Side-chain replacements in a nanobody modelled against Cas2

The binder, a nanobody, covered a largely hydrophobic face of β-strands on the bacterial CRISPR-associated endoribonuclease Cas2, together with the polar loops around it. Binding was never measured, and all structures and outcomes described here came from computational prediction.

Target sequence: MYCILVYDISDKRVAKVLKHCRQFLNWIQNSVFEGELTEAKIEEMLIGIKKIIKKEEDSVILFSMQSNKYLKKEILGVEKSQLISNYI

Starting nanobody sequence: QVQLQESGGGLVQAGGSLRLSCAASGNIADLNLMGWYRQAPGKEREFVASIFDNDILMYADSVKGRFTISRDNAKNTVYLQMNSLKPEDTAVYYCAVIQIRRRRRLALDEYWGQGTQVTVSS

Computed backbone of the complex, before any changes:
């Protein structure tokens, strides 16, 4: 599955998050990672991120190709808005 | 607010081509995902193609190799070049913009066009 990860992490935690994410995805620019992952590797990556971040201060958004029909978004620690769906 | 205006739909014979355009107006955040989705009668809306920040292109398997997404940042316009069209491509095609704004934390906004009909006859 092709993935795009966008982040906004406090200076206190950003180095740890980047070190973790580099094991899974390619850093392409400030605030963005991309690459191909299996569903199992996506889950492993997200579990590790959840252990490092504070949802009240940090934000992570993952876009992934879910099968051949759907673009899935997975959200950790964003401002609450009325989100329509996890699938686009 | 972002407003989307689609154009370029129509009737075409199988094997033909169409180019869809979607012009976005208003303030669009620097990080955004612009793309195309389609819905055939009686079916769920499905992903077709998207472009993130001009560099990252994603395509549904059903259109890969036949459709090309592109973007003109000066015009805030996304295009879908559809080649080798099949009757299965018949649908209403929707433009969408998902923007990622930085506030205290990240925020997502979704905007959708009204759709343009594409009909592919056999």
């Amino acid at each position: 599955m092709y993935c795009i990860l966008v982040y906004d992490i406090s200076d206190k935690r950003v180095a740890k998050v980047l070190k973790h994410c580099r094991q899974f995805l390619n850093w392409i620019q400030n605030s963005v990672f991309e690459g191909e992952l299996t569903e199992a590797k996506i889950e492993e990556m997200l579990i590790g991120i959840k252990k490092i971040i504070k949802k009240e201060e940090d934000s992570v958004i993952l876009f992934s190709m879910q099968s051949n029909k759907y673009l899935k978004k997975e959200i950790l620690g964003v401002e609450k808005s009325q989100l329509i769906s996890n699938y686009i | 607010q972002v407003q989307l205006q689609e154009s370029g739909g129509g009737l075409v014979q199988a094997g033909g081509s169409l180019r869809l355009s979607c012009a976005a107006s208003g303030n669009i955040a620097d990080l955004n995902l612009m793309g195309w989705y389609r819905q055939a009668p009686g079916k769920e809306r499905e992903f077709v193609a998207s472009i993130f920040d001009n560099d990252i292109l994603m395509y549904a398997d059903s259109v890969k190799g036949r459709f090309t997404i592109s973007r003109d940042n000066a015009k805030n316009t996304v295009y879908l070049q559809m080649n080798s069209l099949k009757p299965e491509d018949t649908a209403v095609y929707y433009c969408a913009v998902i923007q990622i704004r930085r506030r205290r934390r990240l925020a997502l906004d979704e905007y959708w066009g009204q759709g343009t009909q594409v009909t592919v006859s056999s």

Residues were numbered sequentially along each chain, without an antibody numbering scheme. At the start, the binder's CDR2 loop lay over target Tyr2, Ile4 and Val32, while its arginine-rich CDR3 crossed target Val6, Ile61 and Phe63 and reached the acidic Asp8 and Glu79. Framework Phe47 of the binder rested against target Met65, Tyr70 and Leu71. All replacements were made in the binder, and each candidate was built from and compared with the best design so far, called the reference.

(1) With Phe52→Lys in CDR2, predicted binding was far weaker. The phenyl ring had packed against target Ile4 and Val32, whereas the lysine variant could not be placed reliably. A charged amine probably found nothing on these aliphatic side chains to compensate for the water it would lose. The starting design remained the reference.

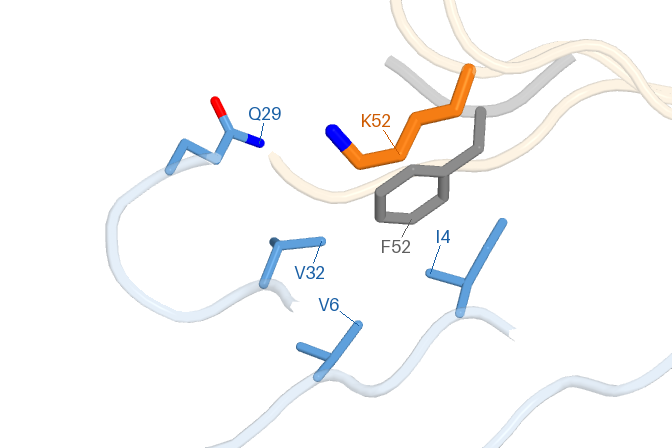
Phe52→Lys, overlaid on the earlier pose near target Ile4, Val6, Gln29 and Val32, with the old side chain gray, the new one orange and target residues blue. Throughout, dashed lines are the polar contacts of just the one model drawn; some don't hold up in repeat predictions, and the text doesn't count them.

(2) The candidate combining Leu31→Val, Ile56→Pro and Arg105→Gln was predicted to bind far more weakly and was dropped. In the binder, Leu31 of CDR1 had touched target Val32, Ile56 of CDR2 had covered target Tyr2, Ile4, Ile28 and Glu34, and Arg105 of CDR3 had lain against target Glu56, Glu57 and Glu79. No dependable pose emerged, so the loss could not be traced to any one replacement.

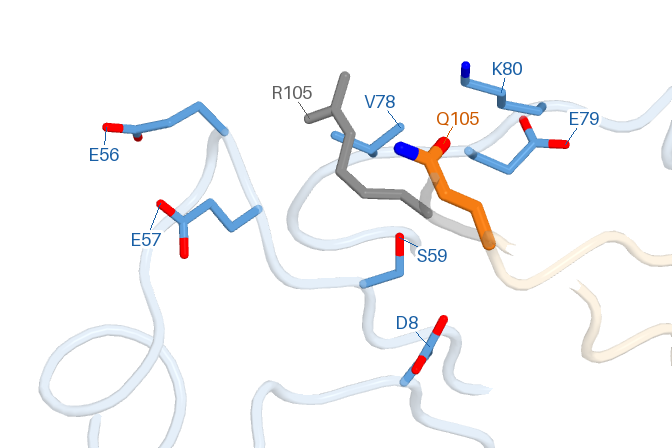
Arg105→Gln beside target Asp8, Glu56, Glu57 and Glu79.

(3) Tyr59→Met in CDR2, with Arg103→Ser, Leu108→Phe and Glu110→Trp in CDR3, had a strongly negative predicted effect and was discarded. Binder Tyr59 had only grazed the target, but Arg103 and Glu110 had formed salt bridges with target Glu79 and Lys73, and Leu108 had nestled against target Ile61, Lys73, Ile75 and Leu83. Lost charge pairing or crowding by the aromatic rings may explain why the complex became uncertain.

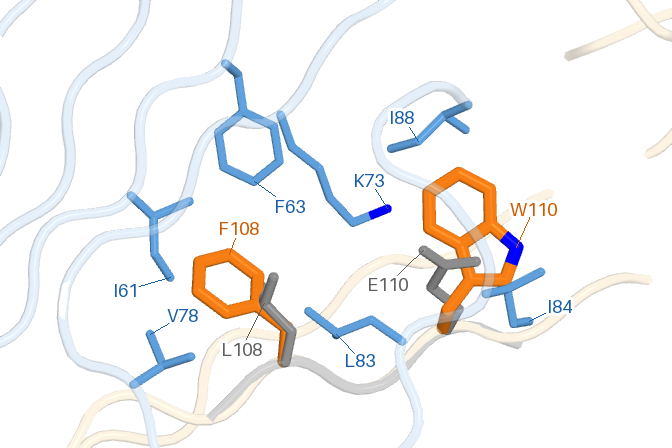
Leu108→Phe and Glu110→Trp, overlaid on the earlier pose near target Ile61, Phe63, Lys73 and Leu83.

(4) Predicted binding was stronger with Asp53→Leu and Asn54→Glu in CDR2 and Arg105→Gly in CDR3. Binder position 53 traded a hydrogen bond to target Gln29 for packing against it, and position 54 had no lasting contact in either form. Gly105 gave up the arginine's contacts and instead hydrogen-bonded through its backbone to target Asp8, while binder Leu106 switched its backbone pairing from target Glu79 to Lys80. Glycine's flexibility may have let the loop settle differently, although its contribution was not isolated. This candidate became the reference.

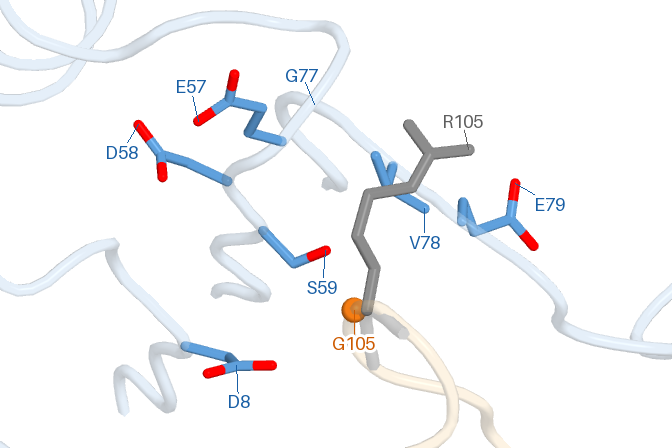
Arg105→Gly near target Asp8, Glu57, Ser59 and Glu79.

(5) Arg102→His, Ala107→Val and Asp109→Glu, all in CDR3, left predicted binding about the same. Histidine exchanged the salt bridge with target Asp8 for hydrogen bonds to target Asp8 and Ser31, valine packed on target Lys80 as alanine had, and glutamate found no steady partner. Some packing on target Phe63 and Ile88 was lost elsewhere. The reference was kept.

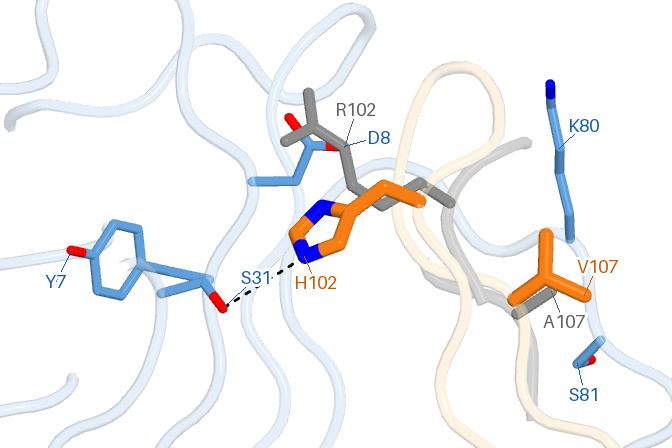
Arg102→His and Ala107→Val with target Asp8, Ser31, Lys80 and Ser81.

(6) On its own, Ala107→Val had an essentially neutral predicted effect and was not adopted. Both side chains rested against target Lys80, and neighbouring binder Leu106 gained contact with target Val60. The extra methyl groups apparently offered little beside a flexible lysine.

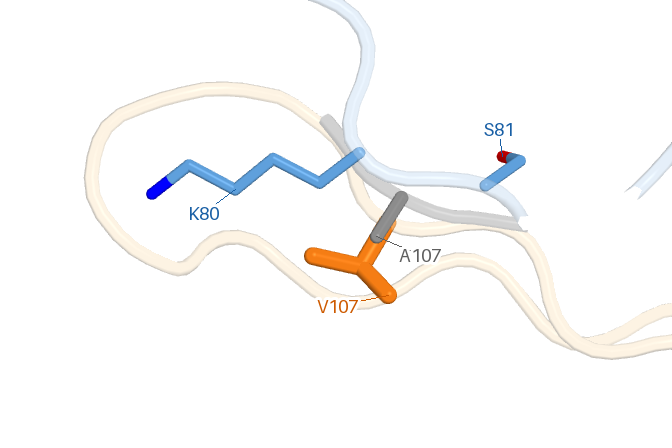
Ala107→Val next to target Lys80 and Ser81.

(7) Together, Phe52→Tyr, Met58→Lys, Ile98→His and Leu106→Thr were expected to hurt binding severely and were set aside. Each added polarity at a hydrophobic contact. In CDR2, Phe52 had met target Ile4 and Val32, and Met58 target Tyr2, Ile4 and Met65. In CDR3, Ile98 had touched target Ile88, and Leu106 had sat among target Val6, Tyr7, Asp8, Ser59 and Ile61. The cost of burying polar groups was a plausible reason why no trustworthy pose was found.

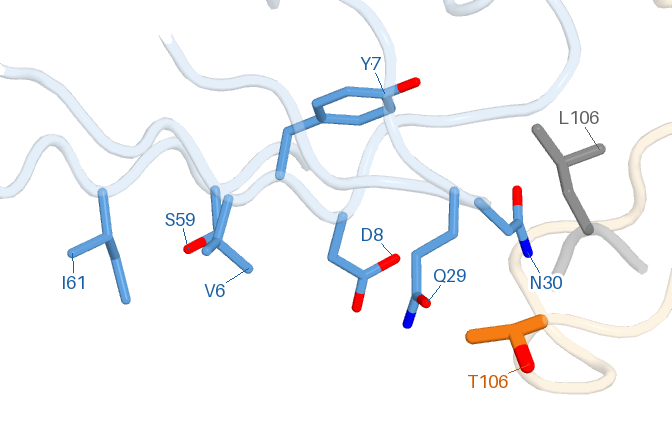
Leu106→Thr among target Val6, Tyr7, Asp8, Ser59 and Ile61.

(8) A candidate carrying Met58→Val, Arg104→Trp and Ala107→Met was predicted to bind more weakly and was not retained. The shorter valine kept contact with target Tyr2 and Met65 but no longer reached Ile4. In CDR3, Trp104 gained a backbone hydrogen bond to target Lys80, while Met107 only brushed the lysine on which alanine had packed. Thinner packing at either binder position 58 or 107 could have been responsible.

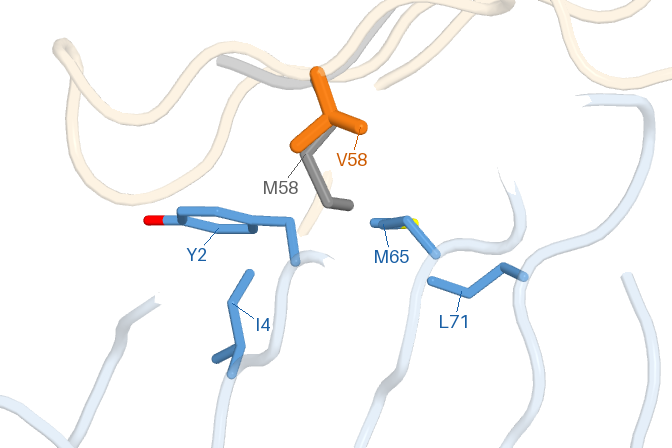
Met58→Val with target Tyr2, Ile4, Met65 and Leu71.

(9) The predicted effect of Phe52→Leu, Ile56→Leu, Gln99→Asn and Arg102→His was positive, and this candidate became the reference. Binder Leu52 kept target Ile4 but lost Val32, and binder Leu56 kept target Glu34 but lost Tyr2 and Ile4. Position 99 in CDR3 stayed clear of the target, and His102 packed against and hydrogen-bonded to target Asp8 in place of the salt bridge. Elsewhere, binder Phe47 gained contact with target Leu71 and binder Arg104 a backbone hydrogen bond to target Lys80. Since CDR2 packing shrank, the contacts did not readily explain the gain.

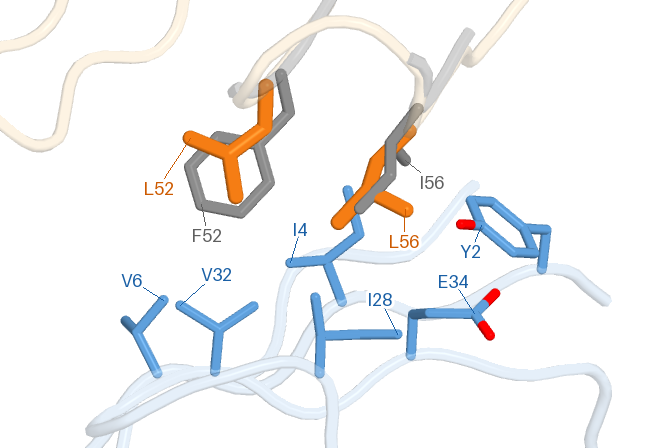
Ile56→Leu and Phe52→Leu over target Tyr2, Ile4, Val32 and Glu34.

(10) Asp109→Glu alone was predicted to bind more tightly and was carried forward as the reference. Aspartate had made no steady contact, and glutamate only just reached target Gln82, but adjacent binder Leu108 gained a backbone-to-backbone hydrogen bond with that residue. The longer side chain may therefore have acted through the loop's conformation. The same replacement had been part of the neutral candidate 5, so its benefit may depend on context.

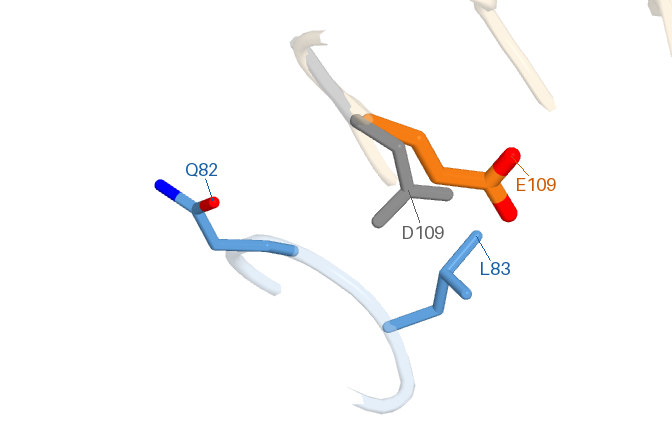
Asp109→Glu beside target Gln82 and Leu83.

(11) Predicted binding became far weaker with Leu106→Phe, and leucine was kept. The ring retained leucine's packing partners and added target Val60, but the backbone hydrogen bond to target Ser59 disappeared. Binder Leu31, Ile100 and Ala107 lost their respective contacts with target Val32, Val6 and Lys80, and binder Arg104 came close to the like-charged Lys80. The bulkier side chain seemed to displace the loop from a site that fitted leucine.

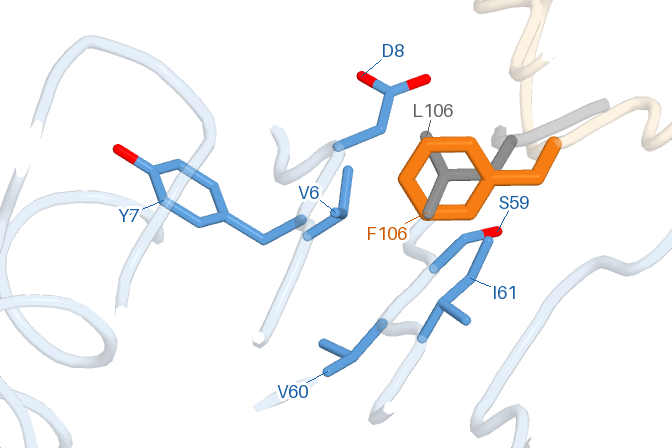
Leu106→Phe among target Val6, Tyr7, Asp8, Ser59, Val60 and Ile61.

(12) Leu31→Gln, Leu106→Glu and Tyr111→Ala gave a large negative predicted effect and were rejected. Binder Tyr111 in CDR3 had lacked a steady target contact, but Leu31 had packed on target Val32, and Leu106 had occupied the site by target Val6 and Ile61. A carboxylate there would face both nonpolar side chains and the negative charge of target Asp8. This made it a likely cause, though the pose was too uncertain to check.

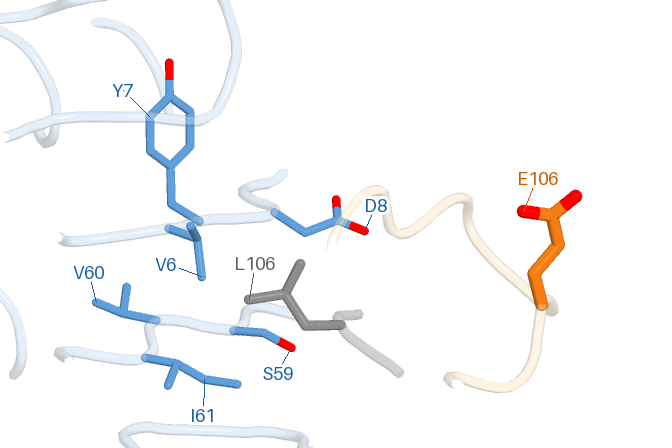
Leu106→Glu, overlaid on the earlier pose near target Val6, Asp8, Ser59 and Ile61.

(13) The single replacement Leu56→His was expected to hurt binding, and the reference stood. Histidine kept leucine's contact with target Glu34, added Ile28 and hydrogen-bonded to target Tyr2, while binder Met58 lost target Ser64. The new bond may not have repaid the cost of partly burying a polar ring.

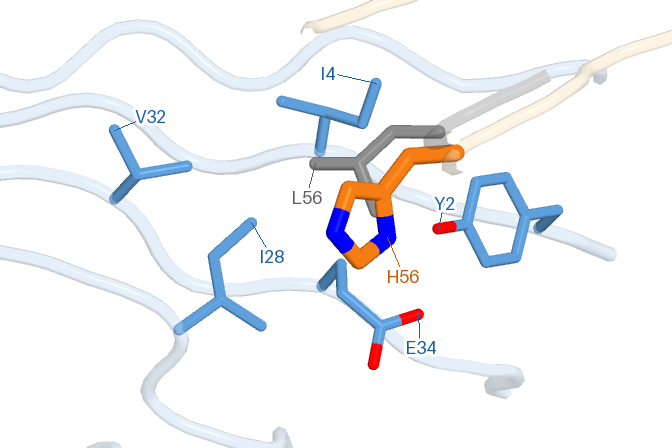
Leu56→His near target Tyr2, Ile28 and Glu34.

(14) With Glu54→Val, Leu56→Ile, Leu57→Pro and His102→Arg, the binder was predicted to bind far more weakly, so none was kept. Position 54 still had no stable contact, Ile56 lay on target Tyr2 and Ile28 instead of Glu34, and Pro57 lost a marginal contact with target Tyr2. Arg102 packed on target Asp8 but hydrogen-bonded to target Ser31 instead. Proline may have strained CDR2, but the contacts did not identify a cause.

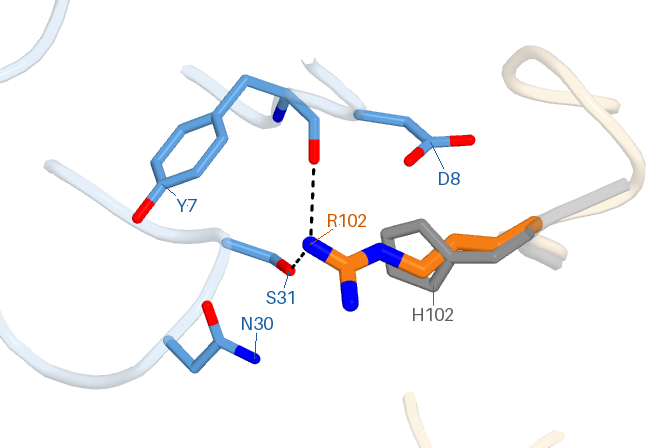
His102→Arg with target Tyr7, Asp8, Asn30 and Ser31.

(15) For Asp30→Ser, Leu56→Ile and His102→Arg, predicted binding was weaker, and the reference was unchanged. Position 30 in CDR1 had no regular target contact before or after. Ile56 spread over target Tyr2, Ile4, Ile28 and Glu34, and Arg102 restored the salt bridge with target Asp8. However, binder Leu108 lost its backbone pairing with target Gln82 and binder Met58 its contact with target Ser64, which may have outweighed those gains.

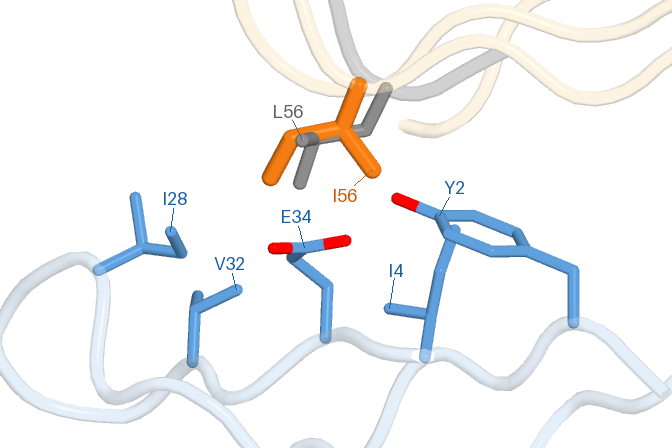
Leu56→Ile over target Tyr2, Ile4, Ile28 and Glu34.

(16) The predicted effect of Glu109→Met was strongly negative, and glutamate was retained. Methionine packed more fully on target Gln82, but binder His102 lost both its packing and its hydrogen bond with target Asp8, and binder Arg103 lost its backbone bond to target Lys80. These distant losses again suggested that position 109 influenced how the whole of CDR3 sat.

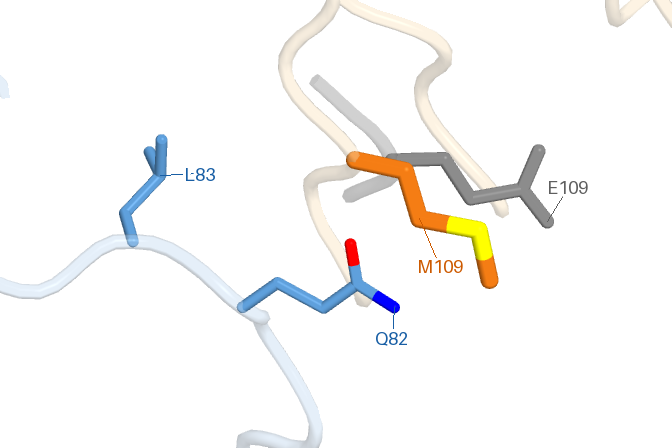
Glu109→Met beside target Gln82 and Leu83.

(17) Glu54→Asp, Leu56→Pro and His102→Arg were expected to hurt binding greatly and were not carried forward. Position 54 remained without a partner, and Arg102 formed a salt bridge with target Asp8 and a hydrogen bond to target Ser31. Pro56 lost contact with the target, binder Leu57 moved onto target Tyr2 and Ile4, and binder Phe47 left target Leu71. This pattern was consistent with proline's rigid backbone rearranging CDR2, although proline was not tested alone.

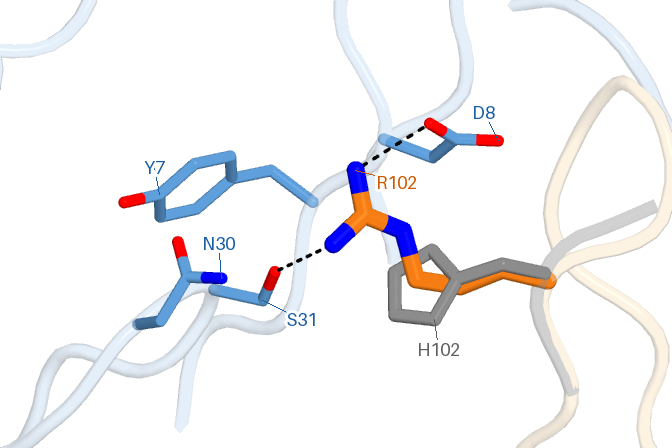
His102→Arg near target Asp8, Asn30 and Ser31.

(18) Combining Leu31→Gly, Ile100→Leu and Leu108→Arg made predicted binding far weaker, and the candidate was dropped. Binder Leu31 had packed on target Val32, Ile100 of CDR3 on target Val6, and Leu108 on target Ile61 and Lys73. The variant had no credible pose. Removing a hydrophobic side chain, altering the branching of another, or placing a positive charge beside target Lys73 could each have contributed.

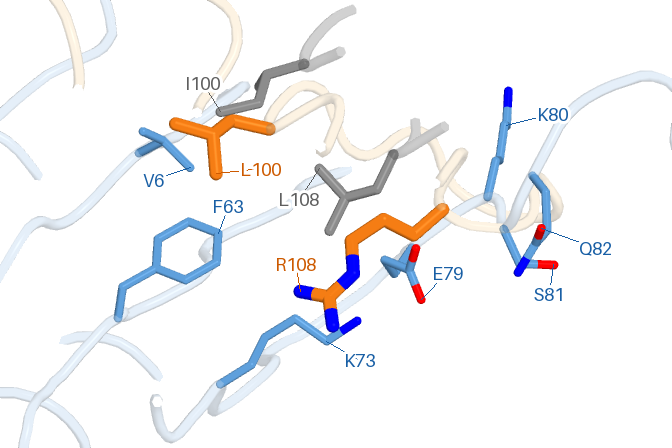
Leu108→Arg and Ile100→Leu, overlaid on the earlier pose near target Val6, Phe63, Lys73 and Gln82.

(19) Met58→Ile produced no appreciable change in predicted binding, and methionine stayed. Isoleucine preserved the packing on target Tyr2, Ile4, Met65 and Leu71 and lost only Ser64. Unlike the valine of candidate 8, it was apparently long enough to span this hydrophobic patch.

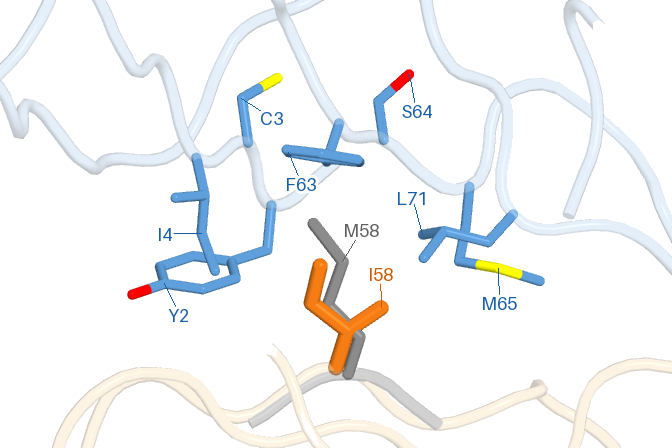
Met58→Ile among target Tyr2, Ile4, Ser64, Met65 and Leu71.

The best design overall was candidate 10, which carried Phe52→Leu, Asp53→Leu, Asn54→Glu, Ile56→Leu, Gln99→Asn, Arg102→His, Arg105→Gly and Asp109→Glu. It was predicted to bind far more tightly than the starting design, with moderate confidence in the modelled interface.

Final nanobody sequence: QVQLQESGGGLVQAGGSLRLSCAASGNIADLNLMGWYRQAPGKEREFVASILLEDLLMYADSVKGRFTISRDNAKNTVYLQMNSLKPEDTAVYYCAVINIRHRRGLALEEYWGQGTQVTVSS

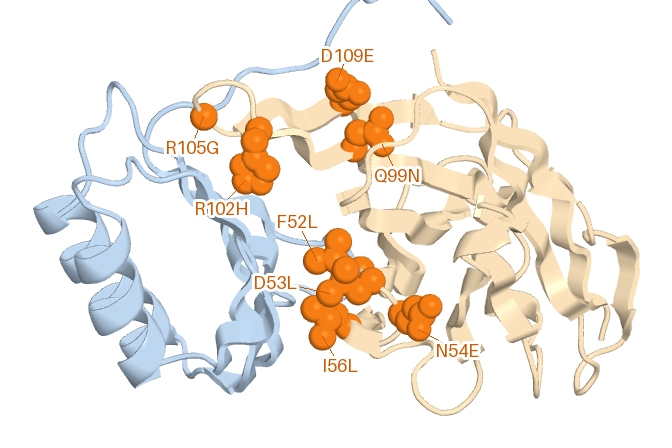
The whole final complex, with the target pale blue, the binder pale orange and side chains that differ from the start as orange spheres.

Overall, the predictions favored aliphatic side chains of moderate size over the target's strands. Binder Leu106 was central, packing by target Val6, Tyr7 and Ile61, with binder Ile100 on target Val6 and binder Leu108 on target Ile61 and Lys73. The patch around target Tyr2, Ile4 and Met65 suited methionine or isoleucine at binder position 58, flanked by binder Leu52 and Phe47. Binder Leu31, Leu53 and Leu56 covered target Val32, Gln29 and Glu34, respectively.

At the polar rim, the favored design relied on hydrogen bonds from binder His102 and Gly105 to target Asp8, and from the CDR3 backbone to target Ser59, Lys80 and Gln82. Glutamate was preferred at binder position 109, and alanine or valine served equally at 107. Single replacements argued against lysine at binder position 52, histidine at 56, phenylalanine at 106 and methionine at 109. Combined replacements argued less directly against proline in CDR2 and polar residues at 58, 106 or 108. Added contacts or salt bridges were not enough to strengthen predicted binding when existing packing or backbone hydrogen bonds were lost.